# Designing a minibinder against acylneuraminate cytidylyltransferase

The target is a bacterial acylneuraminate cytidylyltransferase.

Target sequence: MGSNRLPGKVLKSIGDRPLLAHVLDRLKKLYHPATVVVATSTEPADDQIEKFCKERGETCFRGSELNVLDRYYRAAVQYGMDPVVRLTADNPFVDVNELDRLLVLRTQAGAEYAHSFPSLPVGVGAEVFTFRALETSHREGHESHHLEHVNEFIQENPQRFPTSVLEVSPNKNRPEVRLTVDTLEDYRRACFVAENATFPVSTQEAIRLCSQFA

Starting binder: MVRLPPREWTKEEVLEQLFKANGGRPPPRWKIIIQADRDDSGSASSQSYRFRTADGRTVWLRRDGELLVR

In silico complex, binder last:
């Protein structure tokens, strides 16, 4: 598992731009504007992520490498964020149209947590939680997996955190399709998709291109 | 239960529904945190979800079908 991971993948180029740039540039296509914070560790190896952010004029927050829950909490406190959309930099094909719709859903439902993971290809969905949910997780989540994985205390306690799940059109509802970047094969697939489409590739076109990659 | 039509929305539809949900007033900007570590991957955590078995274990189902027992 770890042997086929991509060292330094966040800044590795996919098509004409680094993986992290794909995420940042796609978020500029949201119909409702966003405040975006890149949250990285204080480890020296992550200095290059901060440098990349500064060179692009992107906000960068530095926090704990291992306690990712604390990193998210402290970033949310510093920038006054509520609710908080959580993304990870390994998902260059996040569907921003469905992200707008996810955030409308959360707002209309008054939900503490919302996500689109069952409905969309791997790496295309997103999640949002209230600051209350994040703060409660930070206060009460003591297991190592709660500290490492920001959403797991919330997901384990659905009775405390009313949850909404976004439904999408049938042509996007392809959860068997993989568009995240973790392995070398994932990287090659992502490169194929990016190189055969005009940025930003739609979810439907990315699905079609994945079927051609095999 | 609140349910959105499962289709793509135009910009006008998104903004109209968002204003409606916010009491007819302009909503604040989306607040997004992107986790980005040089060597860390969040793909399994961001795309998995959980359920609890009858014997009390938490089981995680990743989108690739892998089960994790905790």
């Amino acid at each position: 598992m770890g042997s086929n991971r991509l060292p330094g993948k966040v800044l590795k180029s996919i098509g004409d731009r680094p993986l992290l740039a794909h995420v940042l540039d796609r978020l500029k296509k949201l119909y409702h504007p966003a405040t975006v914070v890149v949250a990285t560790s204080t480890e020296p190896a992550d200095d290059q992520i901060e440098k990349f952010c500064k060179e692009r004029g992107e906000t960068c927050f530095r926090g704990s490498e291992l306690n990712v829950l604390d990193r998210y909490y402290r970033a949310a406190v510093q920038y006054g964020m509520d609710p908080v959309v959580r993304l990870t930099a390994d998902n260059p094909f996040v569907d921003v149209n469905e992200l707008d719709r996810l955030l409308v859903l959360r707002t209309q439902a008054g939900a503490e947590y919302a996500h689109s993971f069952p409905s969309l290809p791997v790496g295309v969905g997103a999640e949002v939680f209230t600051f209350r949910a994040l703060e409660t997780s930070h206060r009460e989540g003591h297991e190592s997996h709660h500290l490492e994985h920001v959403n797991e205390f919330i997901q384990e306690n659905p009775q405390r955190f009313p949850t909404s799940v976004l439904e999408v059109s049938p042509n996007k509802n392809r959860p068997e399709v993989r568009l995240t970047v973790d392995t070398l094969e994932d990287y090659r697939r992502a490169c194929f998709v990016a190189e055969n489409a005009t940025f930003p590739v739609s979810t439907q076109e990315a699905i079609r291109l994945c079927s051609q990659f095999a | 239960m609140v349910r959105l039509p499962p289709r793509e929305w135009t910009k006008e539809e998104v903004l109209e529904q968002l204003f409606k949900a916010n009491g007819g007033r302009p909503p604040p900007r989306w607040k997004i945190i992107i986790q980005a570590d040089r060597d860390d991957s969040g793909s399994a955590s961001s795309q998995s979800y959980r359920f609890r078995t009858a014997d009390g274990r938490t089981v995680w189902l990743r989108r690739d079908g892998e089960l994790l027992v905790r």

All structures and changes in binding described here are computational predictions, not laboratory measurements.

## P6K/R38E/D39N

Binder P6 touches target E167–S169, R38 contacts target A45 and D46, and D39 grazes target P7 and G8. What does changing these loop residues do?

Result: The modelled interface is essentially unchanged, and the starting binder remains the template, the best design so far. K6 stays against target E167, while E38 adds a hydrogen bond to target Q48, without net benefit.

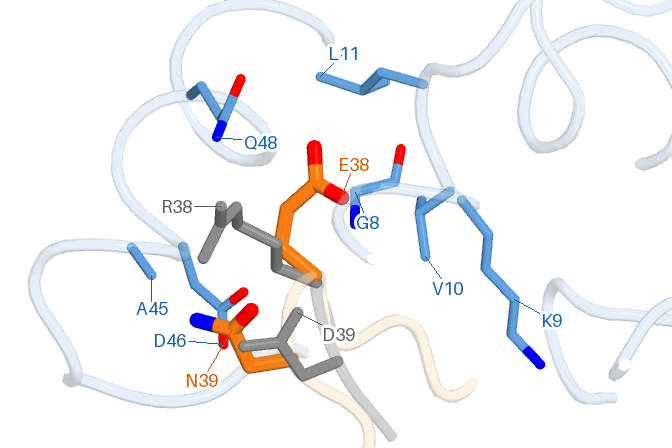
R38E/D39N near target A45, D46 and Q48, with old side chains gray, new ones orange and target residues blue. Throughout, dashed lines are the polar contacts of just the one model drawn; the text follows the consensus of the predictions, so the two can differ.

## Q17N/R29P/W30Y/R50A

Binder Q17 hydrogen-bonds to target Q108, R29 to target T35, and R50 to target Q155. W30, opening the first strand, lies against target L30, H32 and L103. How do smaller residues fare?

Result: The modelled interface improves, and this mutant becomes the template. Y30 keeps tryptophan's contacts, including a hydrogen bond to target D100. N17 rests on target V104, and A50 loses contact. P29 may stiffen the approach to the strand, but no replacement is isolated.

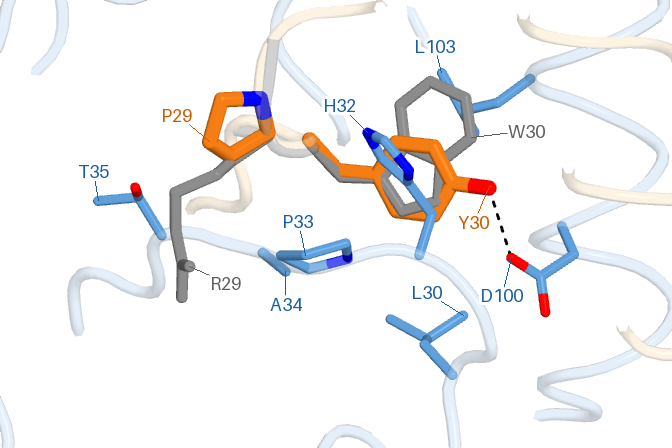
W30Y/R29P beside target H32, P33, A34 and D100.

## P5S/S45T/D64W

In the binder's loops, P5 bonds through its backbone to target R101, S45 brushes target H149, and D64 touches target M1. What follows from replacing them?

Result: The set is predicted to be harmless but no help, so the template stays. S5 keeps the backbone bond, T45 leans on target H149, and W64 meets target E176.

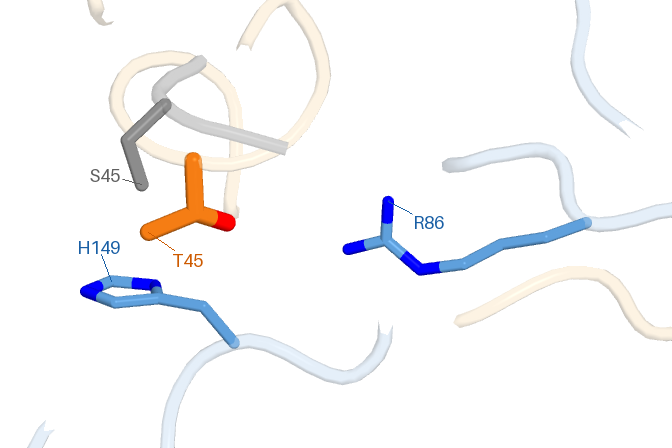
S45T with target R86 and H149.

## P6L/N17Q/S48L

Binder P6 lies on target E167 and V168, helical N17 on target V104, and the S48 backbone bonds to target Q155. What happens with longer side chains?

Result: The modelled interface deteriorates. L6 extends to target S169 and Q17 regains its bond to target Q108, but L48 loses the Q155 bond. Binder R7 also releases target R101, so disturbed loop backbones may be responsible.

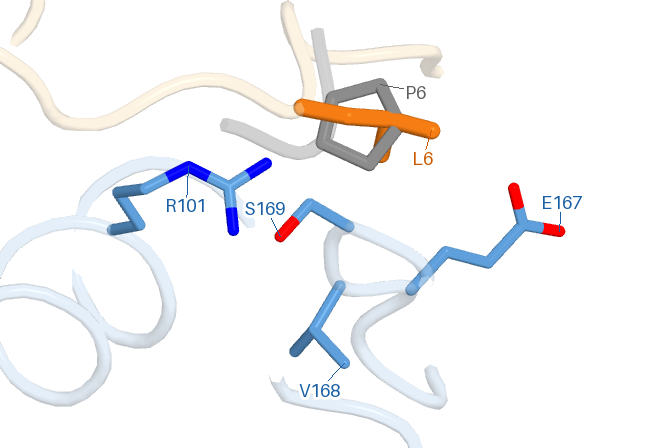
P6L alongside target E167, V168 and S169.

## K11L/N17I/I34W/R63H

Binder K11 touches target Y31, N17 target V104, and R63 target V122. Strand residue I34 sits among target V23, L24, L27 and V36. How does this combination do?

Result: It is predicted to be very harmful, and the binder can no longer be placed reliably. The likeliest cause is W34, probably too large for the hydrophobic space isoleucine fills.

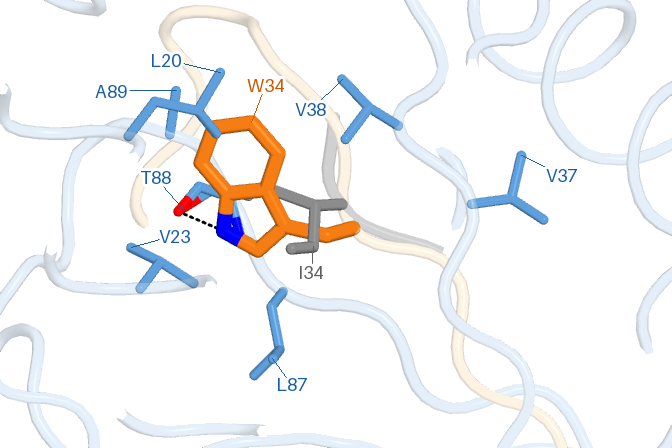
I34W among target L20, V23, L87 and A89.

## R7S/V14F/D39T/R62A

The binder's R7 backbone bonds to target R101, V14 touches target Y31 and D100, and D39 bonds to target G8. R62 contacts target H149 and forms a salt bridge with E152. What is the effect?

Result: The modelled interface worsens. F14 reaches further, to target H32 and V104, and T39 shifts to target E65. However, S7 loses its bond and A62 disengages, polar losses that may outweigh the added packing.

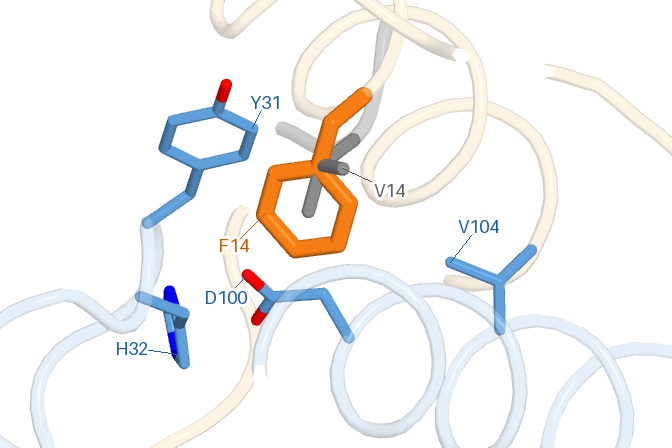
V14F near target Y31, H32, D100 and V104.

## P6K/W9L/S41P

Binder P6 lies on target E167 and V168, W9 covers target R101 and V104, and S41 grazes target E148. How does the interface respond?

Result: These replacements are predicted to be helpful, giving a new template. K6 forms a salt bridge with target E167, L9 retains target R101, and P41 meets target E65, possibly steadying its loop. P6K also appears in the neutral first mutant, so lysine may not explain the gain alone.

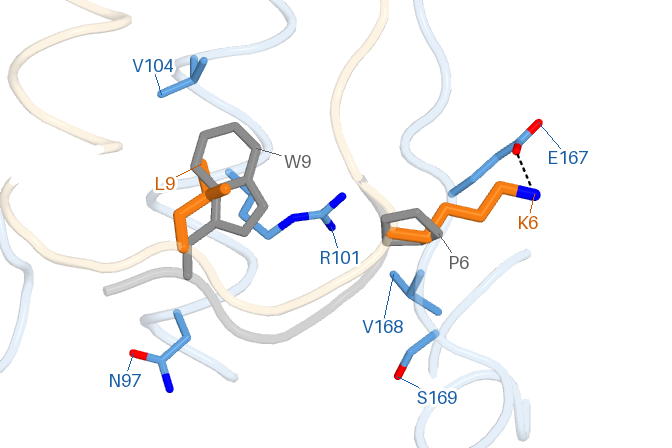
P6K/W9L with target R101, V104 and E167.

## E8D/K31E/I34Y/S45G

Binder E8 forms a salt bridge with target K172, and S45 hydrogen-bonds to target R86 and H149. In the strand, K31 touches target M81 and I34 fills its hydrophobic site. What do these replacements do?

Result: The modelled interface deteriorates severely, leaving no trustworthy binding arrangement. A second aromatic at position 34 strengthens the suspicion of crowding, though the shortened acid, reversed charge and lost hydroxyl could all contribute.

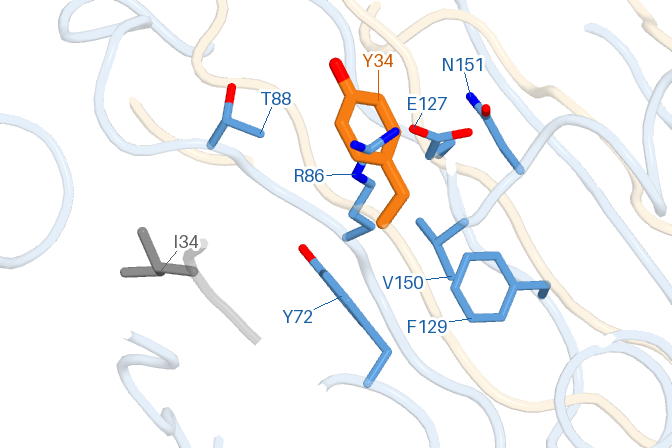
I34Y, laid onto the template's pose, with target Y72, R86 and T88.

## N17E/P28H/Q35L/R70I

Binder N17 bonds to target Q108, the P28 backbone to target H32, and strand residue Q35 to target Y72 and R86. R70 has no lasting contact. How does this mutant fare?

Result: The predicted harm is large, and the binder shifts. E17 keeps its bond, H28 disengages, and I70 finds target Q155 and P158. L35 takes the site that binder I33 held, by target M81 and V84, suggesting that the strand slips out of register without its polar anchor.

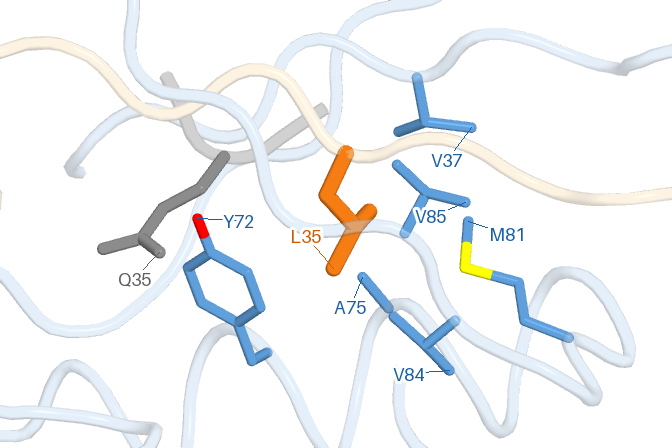
Q35L near target Y72, M81 and V84, with the old binder laid onto the new pose.

## D37K/G42E/S43R

Binder D37 pairs with target R71 but lies near the like-charged target D46. The G42 backbone bonds to target R86 and H149, and S43 skims target D90. What does rearranging this loop's charges do?

Result: The modelled interface suffers. K37 trades target R71 for E65, E42 loses glycine's bonds, and R43 makes only glancing contact. The loop may need glycine's flexibility.

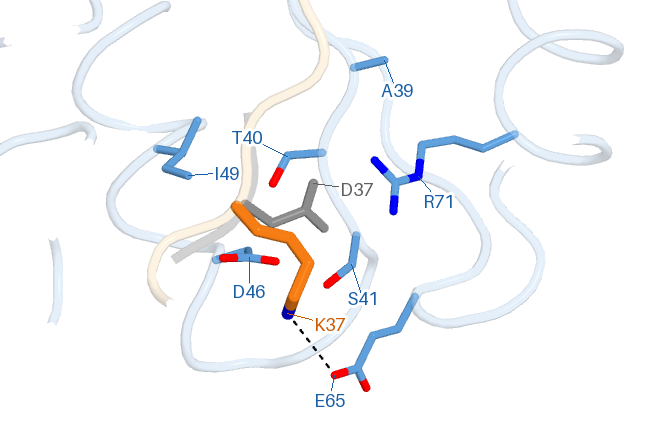
D37K with target D46, E65 and R71.

## L18F/Q35N/R38V/S43I

Binder L18 touches target H32 and V104, Q35 bonds to target Y72 and R86, R38 rests on target A45, and S43 skims target D90. What comes of these changes?

Result: The combination is predicted to be harmful, although F18, V38 and I43 all add packing. N35 bonds to target R71 instead, perhaps being too short for glutamine's partners. Binder A21 also leaves target T107 and Q108, possibly displaced by the bulkier F18.

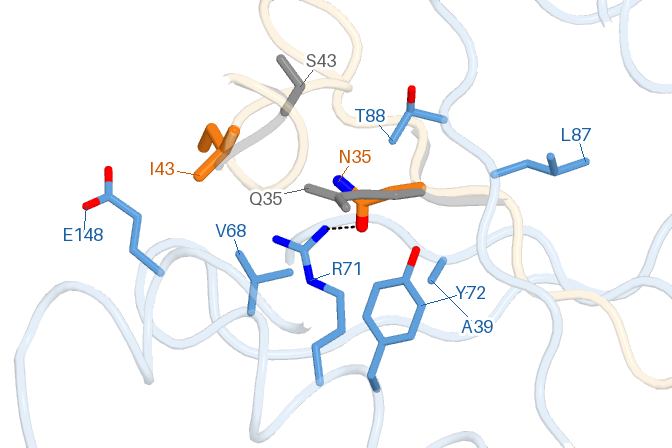
Q35N/S43I with target R71, Y72, T88 and E148.

## L4Y/S46N/Q47Y/S48T

Binder L4 nestles against target R101, V104 and L105. S46 hydrogen-bonds to target T88 and N91, Q47 to the target's G123–G125 backbone, and S48 to target Q155. How do larger residues do?

Result: The modelled interface deteriorates and the binder moves. Y4 relocates to target E167–P170, while N46, Y47 and T48 give up their predecessors' bonds. The original polar network probably depends on a close fit.

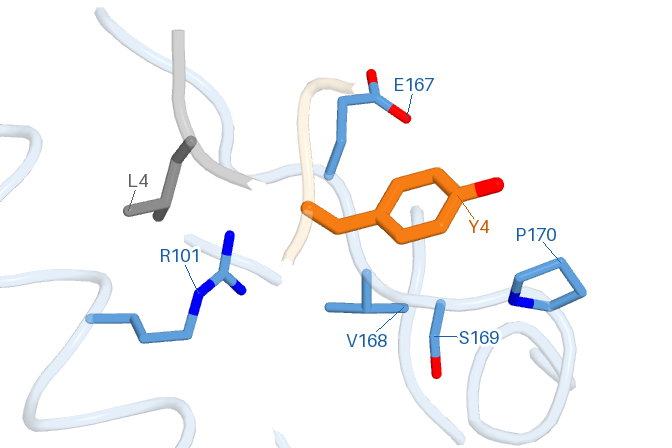
L4Y near target R101 and E167–P170, with the old binder laid onto the new pose.

## R7E/T10W/D37E/S48N

The binder's R7 and S48 backbones bond to target R101 and Q155, respectively. T10 brushes target Y31, and D37 pairs with target R71. What is the outcome?

Result: The modelled interface is much poorer. E37 and N48 preserve their bonds, and W10 packs on target N97, D100 and R101. E7 detaches and binder V2 and L4 lose contacts, pointing to a dislodged N-terminal segment.

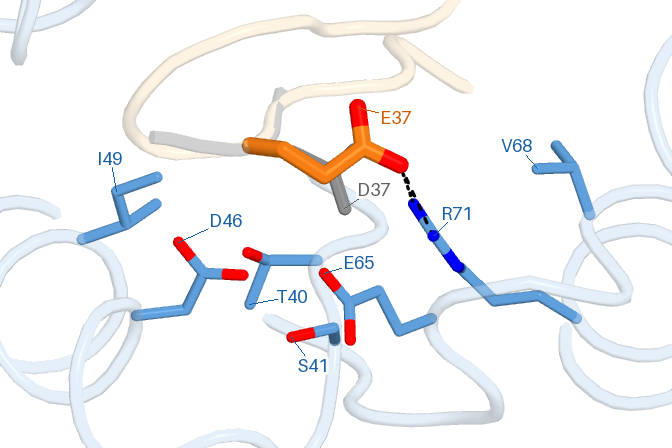
D37E with target D46, E65 and R71.

## E8Y/K11L/T58N

Binder E8 engages target N97 and K172 despite the nearby target acids D95 and E98. K11 touches target Y31, and T58 target E156. What do uncharged replacements bring?

Result: They are predicted to be very harmful. L11 retains target Y31 and N58 hardly reaches target E156. Y8 rests on target R101, with no salt bridge, and binder V2 and P5 lose contacts. E8 may help pin this segment down.

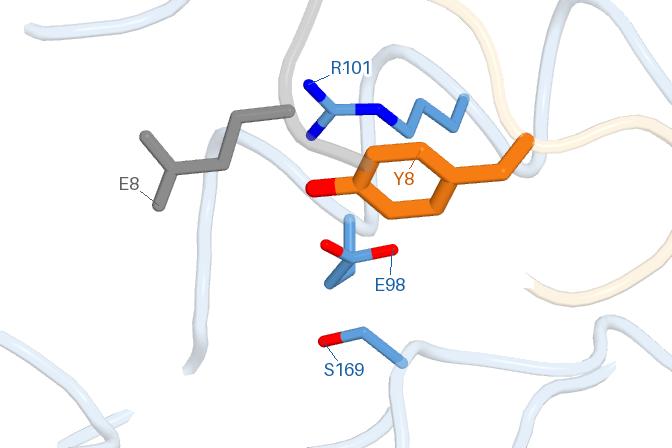
E8Y near target E98, R101 and S169, with the old binder laid onto the new pose.

## P29S/D39F/S48I

Binder P29 lies on target P33 and A34, D39 has no stable partner, and the S48 backbone bonds to target Q155. How does this set perform?

Result: The modelled interface declines. S29 adds a bond to target T35, but F39 and I48 find little to hold, and the Q155 bond and binder G42's bonds disappear. Hydrophobic bulk may unsettle this polar loop.

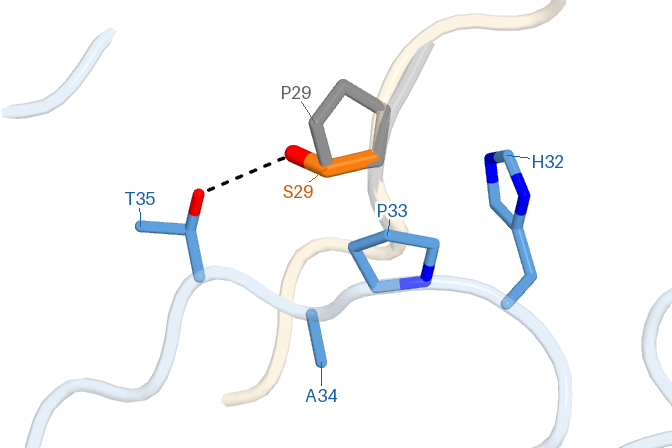
P29S beside target H32–T35.

## K6H/P28F/Y30I/Y49F

Binder K6 pairs with target E167, the P28 backbone bonds to target H32, and Y30 bonds to target D100. Y49 covers target H115, F117 and P118. What changes?

Result: The mutant is predicted to bind less well. F49 keeps its packing, but H6 loses the salt bridge, F28 disengages, and I30 cannot hydrogen-bond to target D100. Any of these losses could matter.

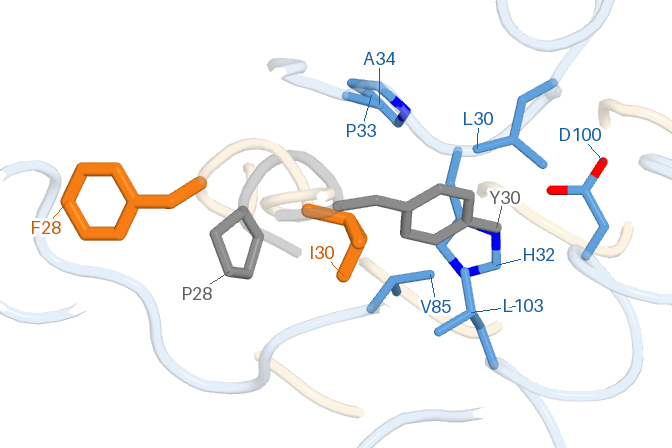
Y30I/P28F with target L30, H32, D100 and L103.

## What this target wants from a binder

The best design carries Q17N/R29P/W30Y/R50A and P6K/W9L/S41P, and its confidently modelled interface improves on the start.

Final binder: MVRLPKRELTKEEVLENLFKANGGRPPPPYKIIIQADRDDPGSASSQSYAFRTADGRTVWLRRDGELLVR

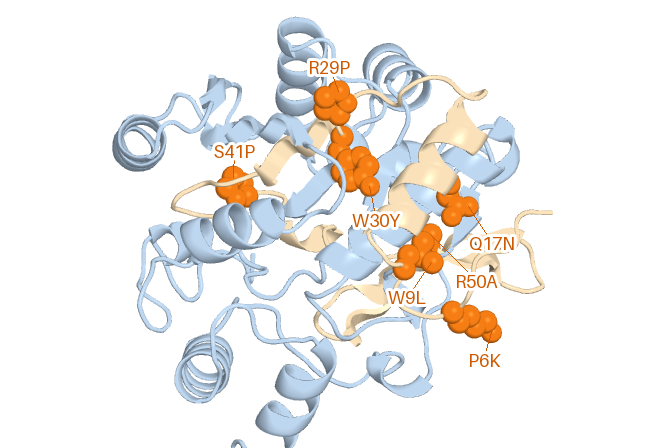
The final complex, with the target pale blue, the binder pale orange and side chains that differ from the start as orange spheres.

Because replacements always come in groups, preferences at single positions are inferences.

The predictions favor a binder strand, residues 30–35, whose backbone pairs with target P33–A39 and V85–A89. It suits an aromatic hydrogen-bond donor at 30, isoleucines at 32–34 for hydrophobic packing, and glutamine at 35 for target Y72 and R86.

Around this core, they favor binder L4 against target V104 and L105, and the salt bridges of binder K6, E8, D37 and R62 with target E167, K172, R71 and E152, respectively. They also favor keeping binder P28, G42 and the polar run S46–Q47–S48.

They disfavor aromatics at binder position 34, leucine at 35, removing the charge at 7 or 8, and bulk at 46–48. Extra packing seldom appears to repay the loss of well-placed polar contacts.